# Designing a minibinder against a plant DYW domain

The target is a DYW domain-containing protein from vascular plants (Tracheophyta), possibly just one domain of it: MAEKAAESLIELQPENGGHYVLLSNIYAKAGKWKEVAKVRDMMTGRKLKKIPGWTCIEVDNKNHKFSVGDYTHYMSKEIYEELKCLREKFEVAGYIPDTNFVLHDIEEELKLELIYTHSEKLAIAFGLIGTPEGMPIRITKNLRVCGDCHTFIRFVSLAENRVNVVRDANRFHHFKDGACSCTDYW

The starting design is a minibinder of 87 residues: MRELINEFTALLQETQDLMNEFGLQPFSPPFMHIKVSYYRAARRGLVNRESLKEFLRELIDYIEKNFGEYKEFREVAEKLREVLERV

Modelled complex:
């Protein structure tokens, strides 16, 4: 199911490097290493207009890098368990994932799965489980943070009582108590 | 009980700080798993007397097995045993 969604995204936006990384990570999770190699060959043979996104977080003086749908981290199981818990908690608090950042030609359930595997969310979840209560979470993204992830990180700042500092391609965002320093203009 | 929890949290962080200071990268899954299990339980208010004993024993065992040759780590293990005796 996730494979079909990622393939559809590539058909609609073949110049978007993020879709190829997503498909590669889906195949890697399934152990389909021949397919991983094929996806990497496709990326190498194409001029991508939109480079793949990644998010980095420093925990215990070590950098941890995530891409969309990334299952390669040694704490991946715990990270995704935390995201599930956060999703349930935030939906009760009024967070509605904005699936308009995912193309409309796939099922809504698959859109939700894809948007919850964005690199920003993975990095934040790792910060929550890997650091003490009250410690600021600091992440760096190579691209502009997406609108849904921006909203998600605001909810984390309120619900988990964390200061979140996000440097993206354009600026720093400081999230505290459910608000961002950018006043939602980034 | 809260004071004992705070003492464990401080000693857990001291262990990480020592690893950083000595250039001992804690890429070991057992140490990160101890930290993640503890921080998740603490965030949820689920650390009780029995689970605190388990966290203490796990951290003591980890330190002695992996860093028993370092005086500074042995001192942290001694402090952890003193906390364990009071739980």
């Amino acid at each position: 199911m996730a494979e079909k969604a990622a393939e559809s995204l590539i058909e609609l936006q073949p110049e978007n490097g993020g879709h190829y990384v997503l498909l590669s990570n889906i195949y890697a999770k399934a152990g389909k290493w021949k397919e991983v190699a094929k996806v990497r060959d496709m990326m190498t043979g194409r001029k991508l207009k939109k480079i793949p996104g990644w998010t980095c977080i420093e925990v215990d003086n070590k950098n941890h890098k995530f891409s969309v749908g990334d299952y390669t981290h040694y704490m991946s199981k715990e990270i995704y368990e935390e995201l599930k818990c956060l999703r349930e908690k935030f939906e009760v608090a009024g967070y509605i994932p904005d699936t308009n950042f995912v193309l409309h030609d796939i099922e809504e359930e698959l859109k939700l799965e894809l948007i919850y595997t964005h690199s920003e969310k993975l990095a934040i979840a790792f910060g929550l489980i890997g650091t003490p209560e009250g410690m600021p979470i600091r992440i760096t993204k190579n691209l502009r943070v997406c609108g849904d992830c921006h909203t998600f990180i605001r909810f984390v700042s309120l619900a988990e009582n964390r200061v979140n500092v996000v440097r993206d391609a354009n600026r720093f965002h400081h999230f505290k108590d459910g608000a961002c320093s950018c006043t939602d203009y980034w | 009980m809260r004071e004992l929890i705070n003492e464990f949290t401080a000693l857990l962080q001291e262990t990480q700080d020592l690893m950083n200071e000595f250039g001992l990268q804690p890429f070991s899954p057992p140490f990160m798993h101890i930290k993640v299990s503890y921080y998740r339980a603490a965030r949820r208010g689920l650390v009780n007397r029995e689970s605190l004993k388990e966290f203490l024993r796990e951290l003591i065992d980890y330190i002695e097995k992996n860093f028993g040759e370092y005086k500074e780590f042995r001192e942290v293990a001694e402090k952890l045993r003193e906390v364990l005796e009071r739980v």

The site on the target spans helical residues (Glu78, Glu81, Glu82, Phe126, Leu128 to Gly130, Glu160), strand residues (Val59, Lys62) and loops (Asp60, Asn61, Tyr74, Met75, Thr131 to Glu133, Arg162). The binder faces it with its first two helices.

Every structure and binding outcome here comes from computation, not experiment. Each step mutates the binder and is compared with the best design so far.

## Step 1

With a budget only for variants that improve binding, does lysine 35 to serine qualify?

It doesn't; predicted binding falls sharply. In the binder's second helix, Lys35 forms a salt bridge with the target's Asp60, and with serine the complex cannot be modelled reliably. Serine is short and uncharged, so losing that pairing is the likely cause. Lys35 stays.

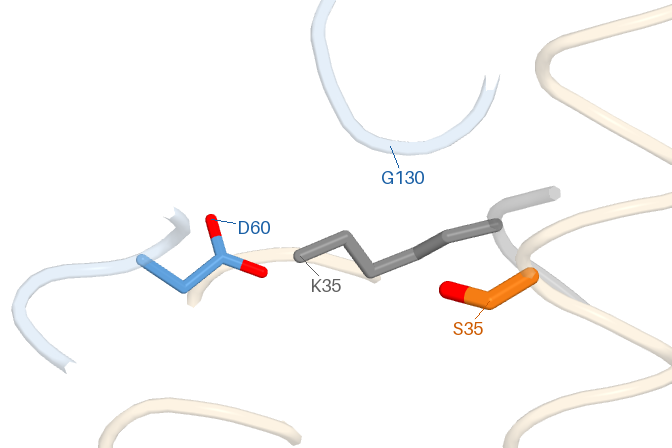
Lysine 35 to serine near the target's Asp60 and Gly130, with the old side chain gray, the new one orange and target residues blue. Only one of the repeated predictions is pictured each time, with dashes for its possible hydrogen bonds; only those that persist from model to model count as bonds in the text.

## Step 2

Is it true that methionine 32 to leucine would leave binding unaffected?

No, predicted binding drops steeply. The binder's Met32, also in the second helix, nestles against the target's Tyr74, Met75 and Phe126, while the leucine variant finds no dependable placement. Both side chains are hydrophobic, which suggests that this patch needs methionine's flexible, unbranched shape. Met32 stays.

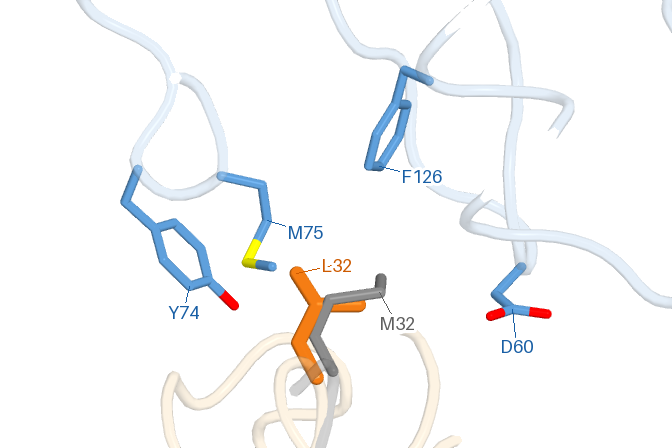
Methionine 32 to leucine, with the target's Asp60, Tyr74, Met75 and Phe126.

## Step 3

What verdict describes the predicted effect of glutamine 13 to leucine on binding?

Improvement. In the binder's first helix, Gln13 only grazes the target's Pro132, whereas leucine rests against it. A proline ring offers a nonpolar surface, which probably suits leucine better than a polar amide. This variant becomes the best design so far.

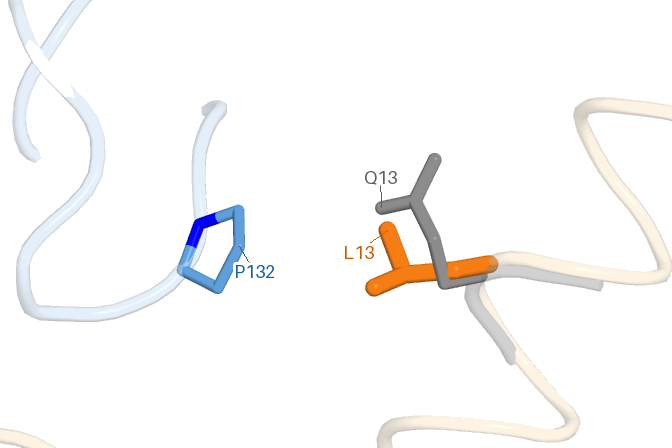
Glutamine 13 to leucine, beside the target's Pro132.

## Step 4

Could glutamine 25 to aspartate weaken the interaction?

Yes, it is predicted to weaken it greatly. The binder's Gln25, early in the second helix, just brushes the target's Lys62. An acid might seem a natural partner for that lysine, yet the variant yields no trustworthy complex. So faint an original contact does not explain the loss. Gln25 stays.

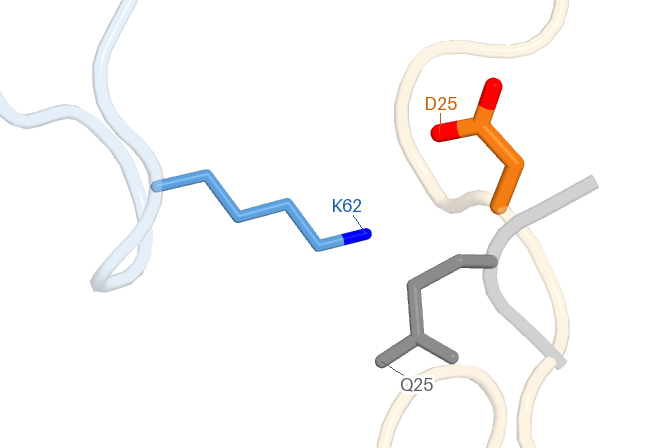
Glutamine 25 to aspartate, near the target's Lys62.

## Step 5

If only improvements are affordable, does a variant combining leucine 13 to phenylalanine, methionine 32 to phenylalanine, histidine 33 to tyrosine and arginine 43 to methionine qualify?

It doesn't; predicted binding goes far down, and the binder's placement becomes uncertain. Larger aromatic side chains replace those touching the target's Pro132 and its patch around Met75. The binder's Arg43, in the second helix, also gives up the charge it uses to pair with the target's Glu82 and Glu160. Crowding or lost charge could be responsible, but no single mutation can be blamed. None is kept.

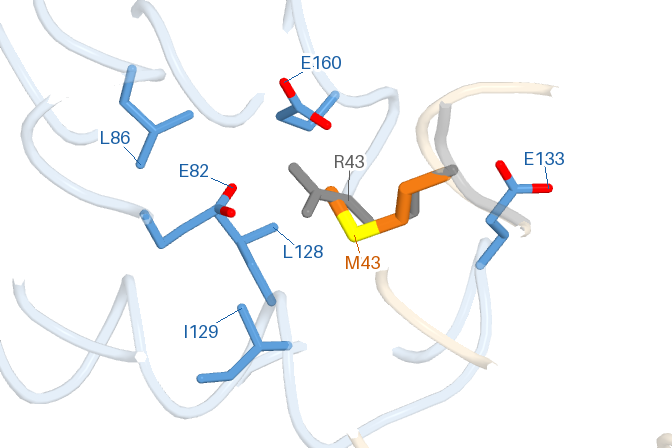
Arginine 43 to methionine, laid onto the earlier design's pose, with the target's Glu82, Leu128, Glu133 and Glu160.

## Step 6

Would binding be unaffected by tyrosine 39 to phenylalanine?

No, it is predicted to drop a long way. The binder's Tyr39, in the second helix, lies across the target's Ile129, Gly130, Thr131 and Pro132. Phenylalanine lacks only the hydroxyl, yet no convincing complex emerges. That group may supply a snug fit or useful polarity beside the target backbone, although no hydrogen bond is identified. Tyr39 stays.

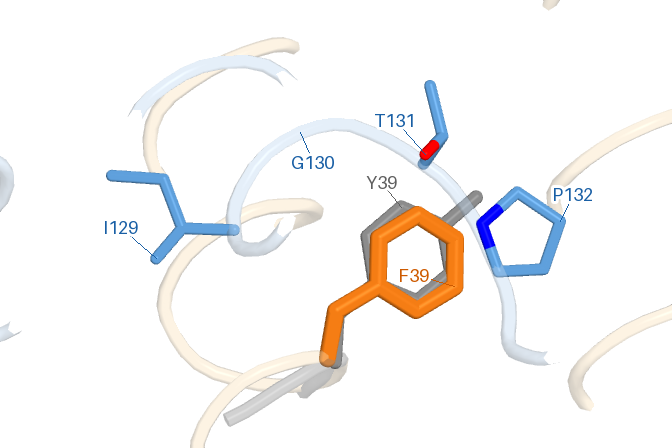
Tyrosine 39 to phenylalanine, with the target's Ile129 through Pro132.

## Step 7

What is the predicted binding consequence of arginine 43 to threonine?

Decline, and a large one. The binder's Arg43 forms salt bridges with the target's Glu82 and Glu160 and leans against Leu128 and Glu133. The threonine variant cannot be positioned with any certainty. Short and neutral, threonine presumably cannot serve this acidic cluster. Arg43 stays.

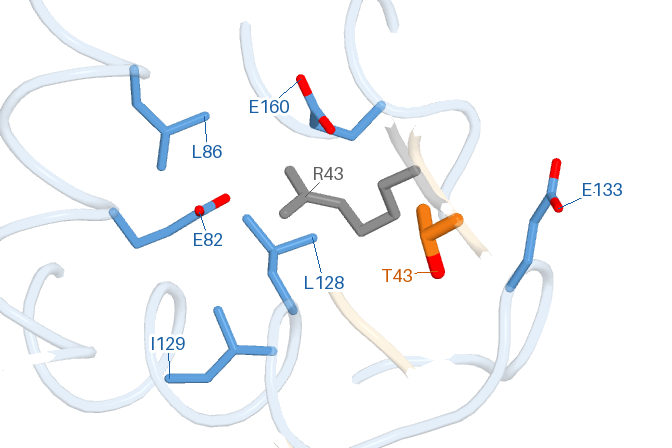
Arginine 43 to threonine, with the target's Glu82, Leu128, Glu133 and Glu160.

## Step 8

Might glutamine 25 to methionine weaken the interaction?

Yes, the prediction is much weaker. The binder's light touch on the target's Lys62 gives way to a complex too uncertain to interpret. An acidic and a hydrophobic replacement have now both fared badly, so Gln25 may matter in a way its contacts do not reveal. It is retained.

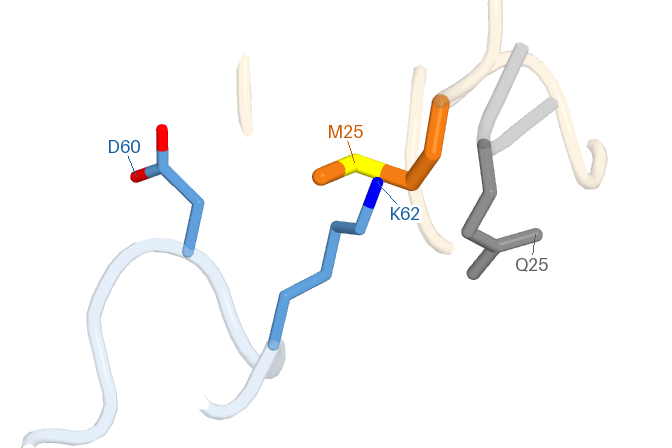
Glutamine 25 to methionine, near the target's Asp60 and Lys62.

## Step 9

On a budget reserved for better binding, does the combination of asparagine 20 to serine, serine 28 to aspartate, proline 29 to valine and methionine 32 to isoleucine make the cut?

It doesn't; predicted binding is far poorer, with no reliable arrangement of the two proteins. Beforehand, the binder's Asn20 skims the target's Asp60 and Asn61, its Ser28 has no lasting contact, and its Pro29 sits against the target's Tyr74. A branched replacement for Met32 echoes step 2 and is a plausible suspect, but the four effects cannot be separated. All are discarded.

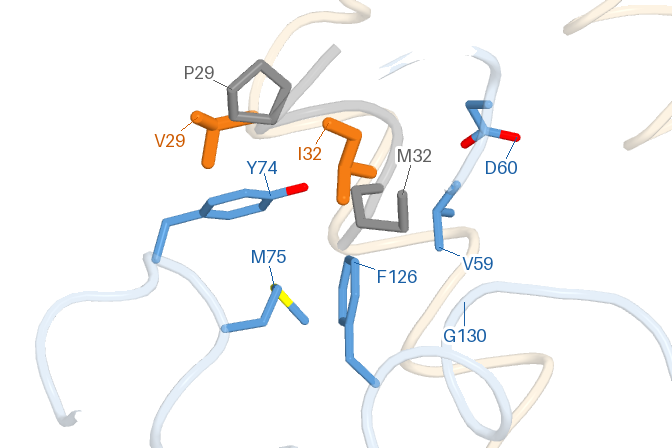
Methionine 32 to isoleucine and proline 29 to valine, with the target's Tyr74, Met75 and Phe126.

## Step 10

Is it true that proline 29 to glutamate would make no difference to binding?

No, predicted binding rises. At this position in the binder's second helix, proline and glutamate both rest against the target's Tyr74, so the contacts do not explain the gain. Glutamate's methylene groups may preserve the packing while its charged tip stays solvated. Glu29 joins Leu13 in the best design so far.

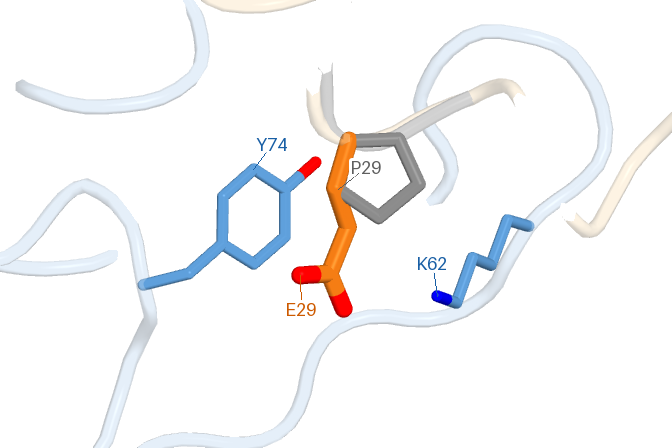
Proline 29 to glutamate, with the target's Lys62 and Tyr74.

## Step 11

Which word sums up the predicted effect of combining leucine 13 to arginine, glutamate 29 to aspartate, tyrosine 39 to phenylalanine and arginine 43 to lysine?

Decline, and a steep one. The binder residues being replaced touch the target's Pro132, Tyr74, the stretch from Ile129 and the acidic cluster, and afterwards no credible complex forms. Phe39 was damaging alone in step 6 and could account for this. Whether lysine can stand in for Arg43 therefore remains open. Nothing is carried forward.

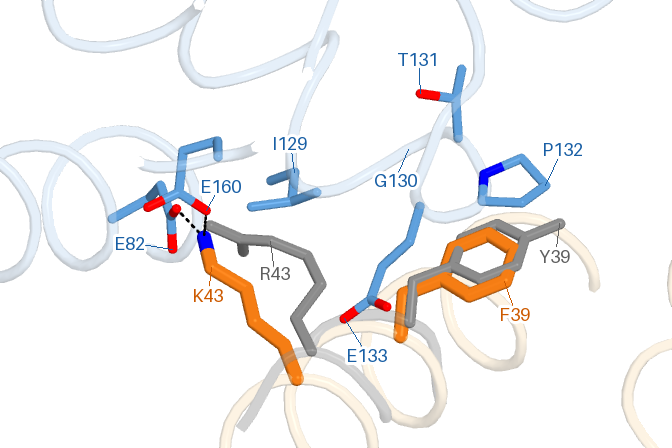
Arginine 43 to lysine and tyrosine 39 to phenylalanine, with the target's Glu82, Ile129 through Glu133, and Glu160.

## Step 12

Could threonine 9 to valine weaken the interaction?

Yes, it is predicted to weaken it. Neither side chain, in the binder's first helix, keeps up a contact with the target. Elsewhere, the binder's Arg43 gains a backbone hydrogen bond with the target's Glu133 and is no longer close to the like-charged Arg162. Both shifts look helpful, so the contacts leave the decline unexplained. Thr9 stays.

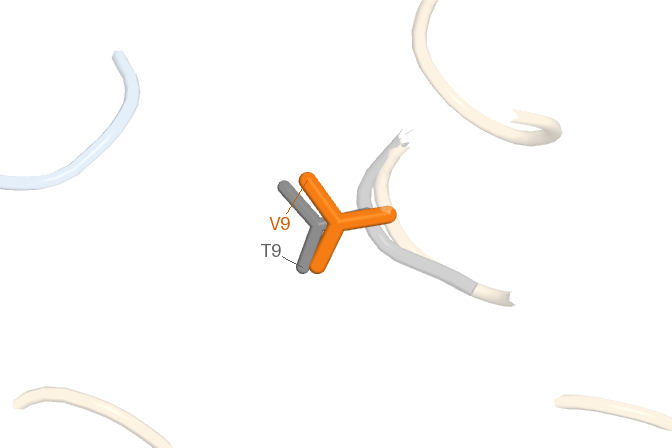
Threonine 9 to valine, with no target residue close enough to draw.

## Step 13

With funds only for improvements, does glutamine 25 to aspartate qualify now that the binder carries Glu29?

It doesn't; predicted binding again falls sharply. Here Gln25 has no persistent contact, while Asp25 forms a salt bridge with the target's Lys62. The binder's Gln16 also gains a hydrogen bond to the target's Asp60, and the binder's Phe27 settles against the target's Val59 and Asp60. These additions do not explain the result, and they show that more contacts need not mean a better design. Gln25 stays.

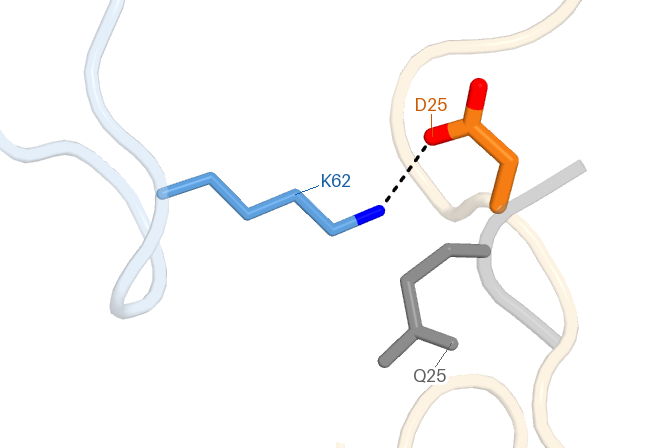
Glutamine 25 to aspartate, beside the target's Lys62.

## Step 14

Is it true that arginine 49 to lysine would leave binding unaffected?

Yes, predicted binding is essentially unchanged. The position lies in the binder's third helix, where neither residue engages the target. Keeping the same charge away from the interface plausibly disturbs little. The best design so far keeps Arg49.

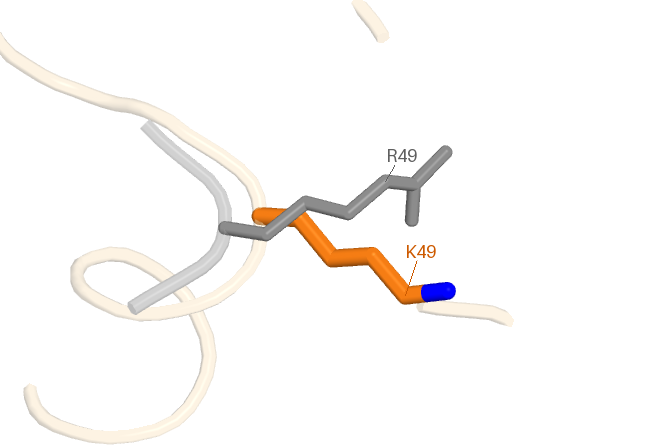
Arginine 49 to lysine, with no target residue near enough to show.

## Step 15

What verdict captures the predicted effect of combining aspartate 17 to glutamate, glycine 23 to aspartate, serine 28 to aspartate and glycine 45 to asparagine?

Improvement. In the binder's second helix, Ser28 only grazes the target's Lys62 and Tyr74, whereas Asp28 lies against Lys62 and forms a salt bridge with it. Binder position 17, in the first helix, and loop positions 23 and 45 make no sustained contact before or after. The new charge pair is an appealing explanation, but Asp28 is never tested alone and also appeared in the much poorer variant of step 9. All four mutations enter the best design so far.

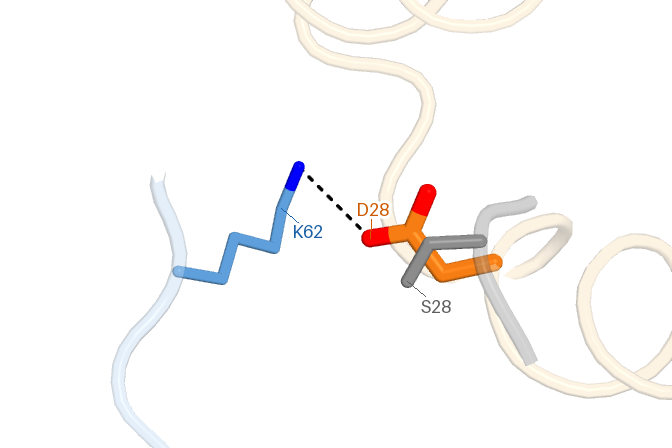
Serine 28 to aspartate, beside the target's Lys62.

## Step 16

Could combining threonine 9 to leucine, histidine 33 to lysine, tyrosine 39 to leucine and arginine 43 to glutamate weaken the interaction?

Yes, it is predicted to weaken it severely, leaving no dependable model of the complex. The binder's Thr9 had skimmed the target's Pro132, and its His33 had rested on the target's Met75. Leu39 removes an aromatic ring from the interface, and Glu43 puts an acid where arginine paired with two target glutamates. Repulsion and lost packing are both plausible, though neither is isolated. None is kept.

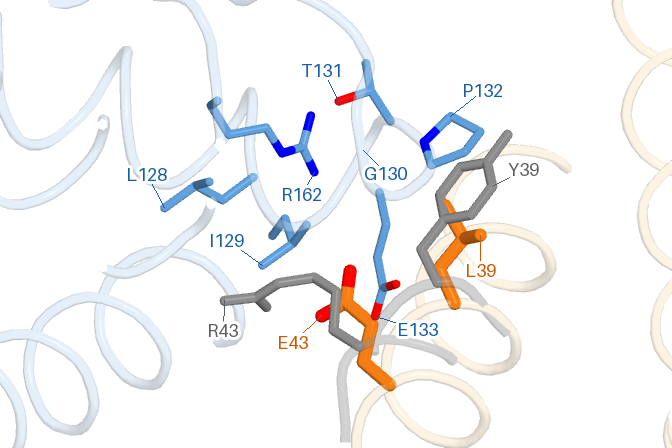
Arginine 43 to glutamate and tyrosine 39 to leucine, with the target's Leu128 through Glu133 and Arg162.

## What the target wants from a binder

The best design overall comes from step 15: MRELINEFTALLLETQELMNEFDLQPFDEPFMHIKVSYYRAARRNLVNRESLKEFLRELIDYIEKNFGEYKEFREVAEKLREVLERV

It differs from the start at Leu13, Glu17, Asp23, Asp28, Glu29 and Asn45. Its interface is modelled with confidence, and its predicted binding is far better than the starting design's.

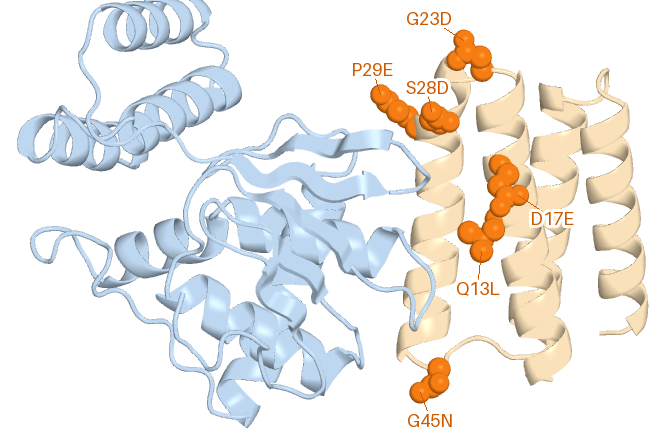
The final complex, with the target pale blue, the binder pale orange and side chains that differ from the start as orange spheres.

The predictions favor a second helix that combines close packing with matched charges. They favor flexible methionine at binder position 32 against the target's Tyr74, Met75 and Phe126, and tyrosine at 39 across the target's Ile129 to Pro132. Long, positive side chains suit position 35, where lysine meets the target's Asp60, and position 43, where arginine meets Glu82 and Glu160. The binder's His33 and Val36 add packing around the target's Met75, and its Arg40 pairs with the target's Glu81, though none of these three is tested alone.

Around that core, the predictions favor nonpolar leucine at 13 against the target's Pro132 and glutamate at 29 beside its Tyr74. Aspartate at 28 complements the target's Lys62, but is supported only as part of a group. The binder's Gln16 and Asn20 complete the contacts around the target's Asp60 and Lys62.

The predictions argue against short, neutral side chains at 35 or 43, and against even the mild-looking leucine at 32 or phenylalanine at 39. They also disfavor valine at 9 and aspartate or methionine at 25, even where the aspartate adds a salt bridge.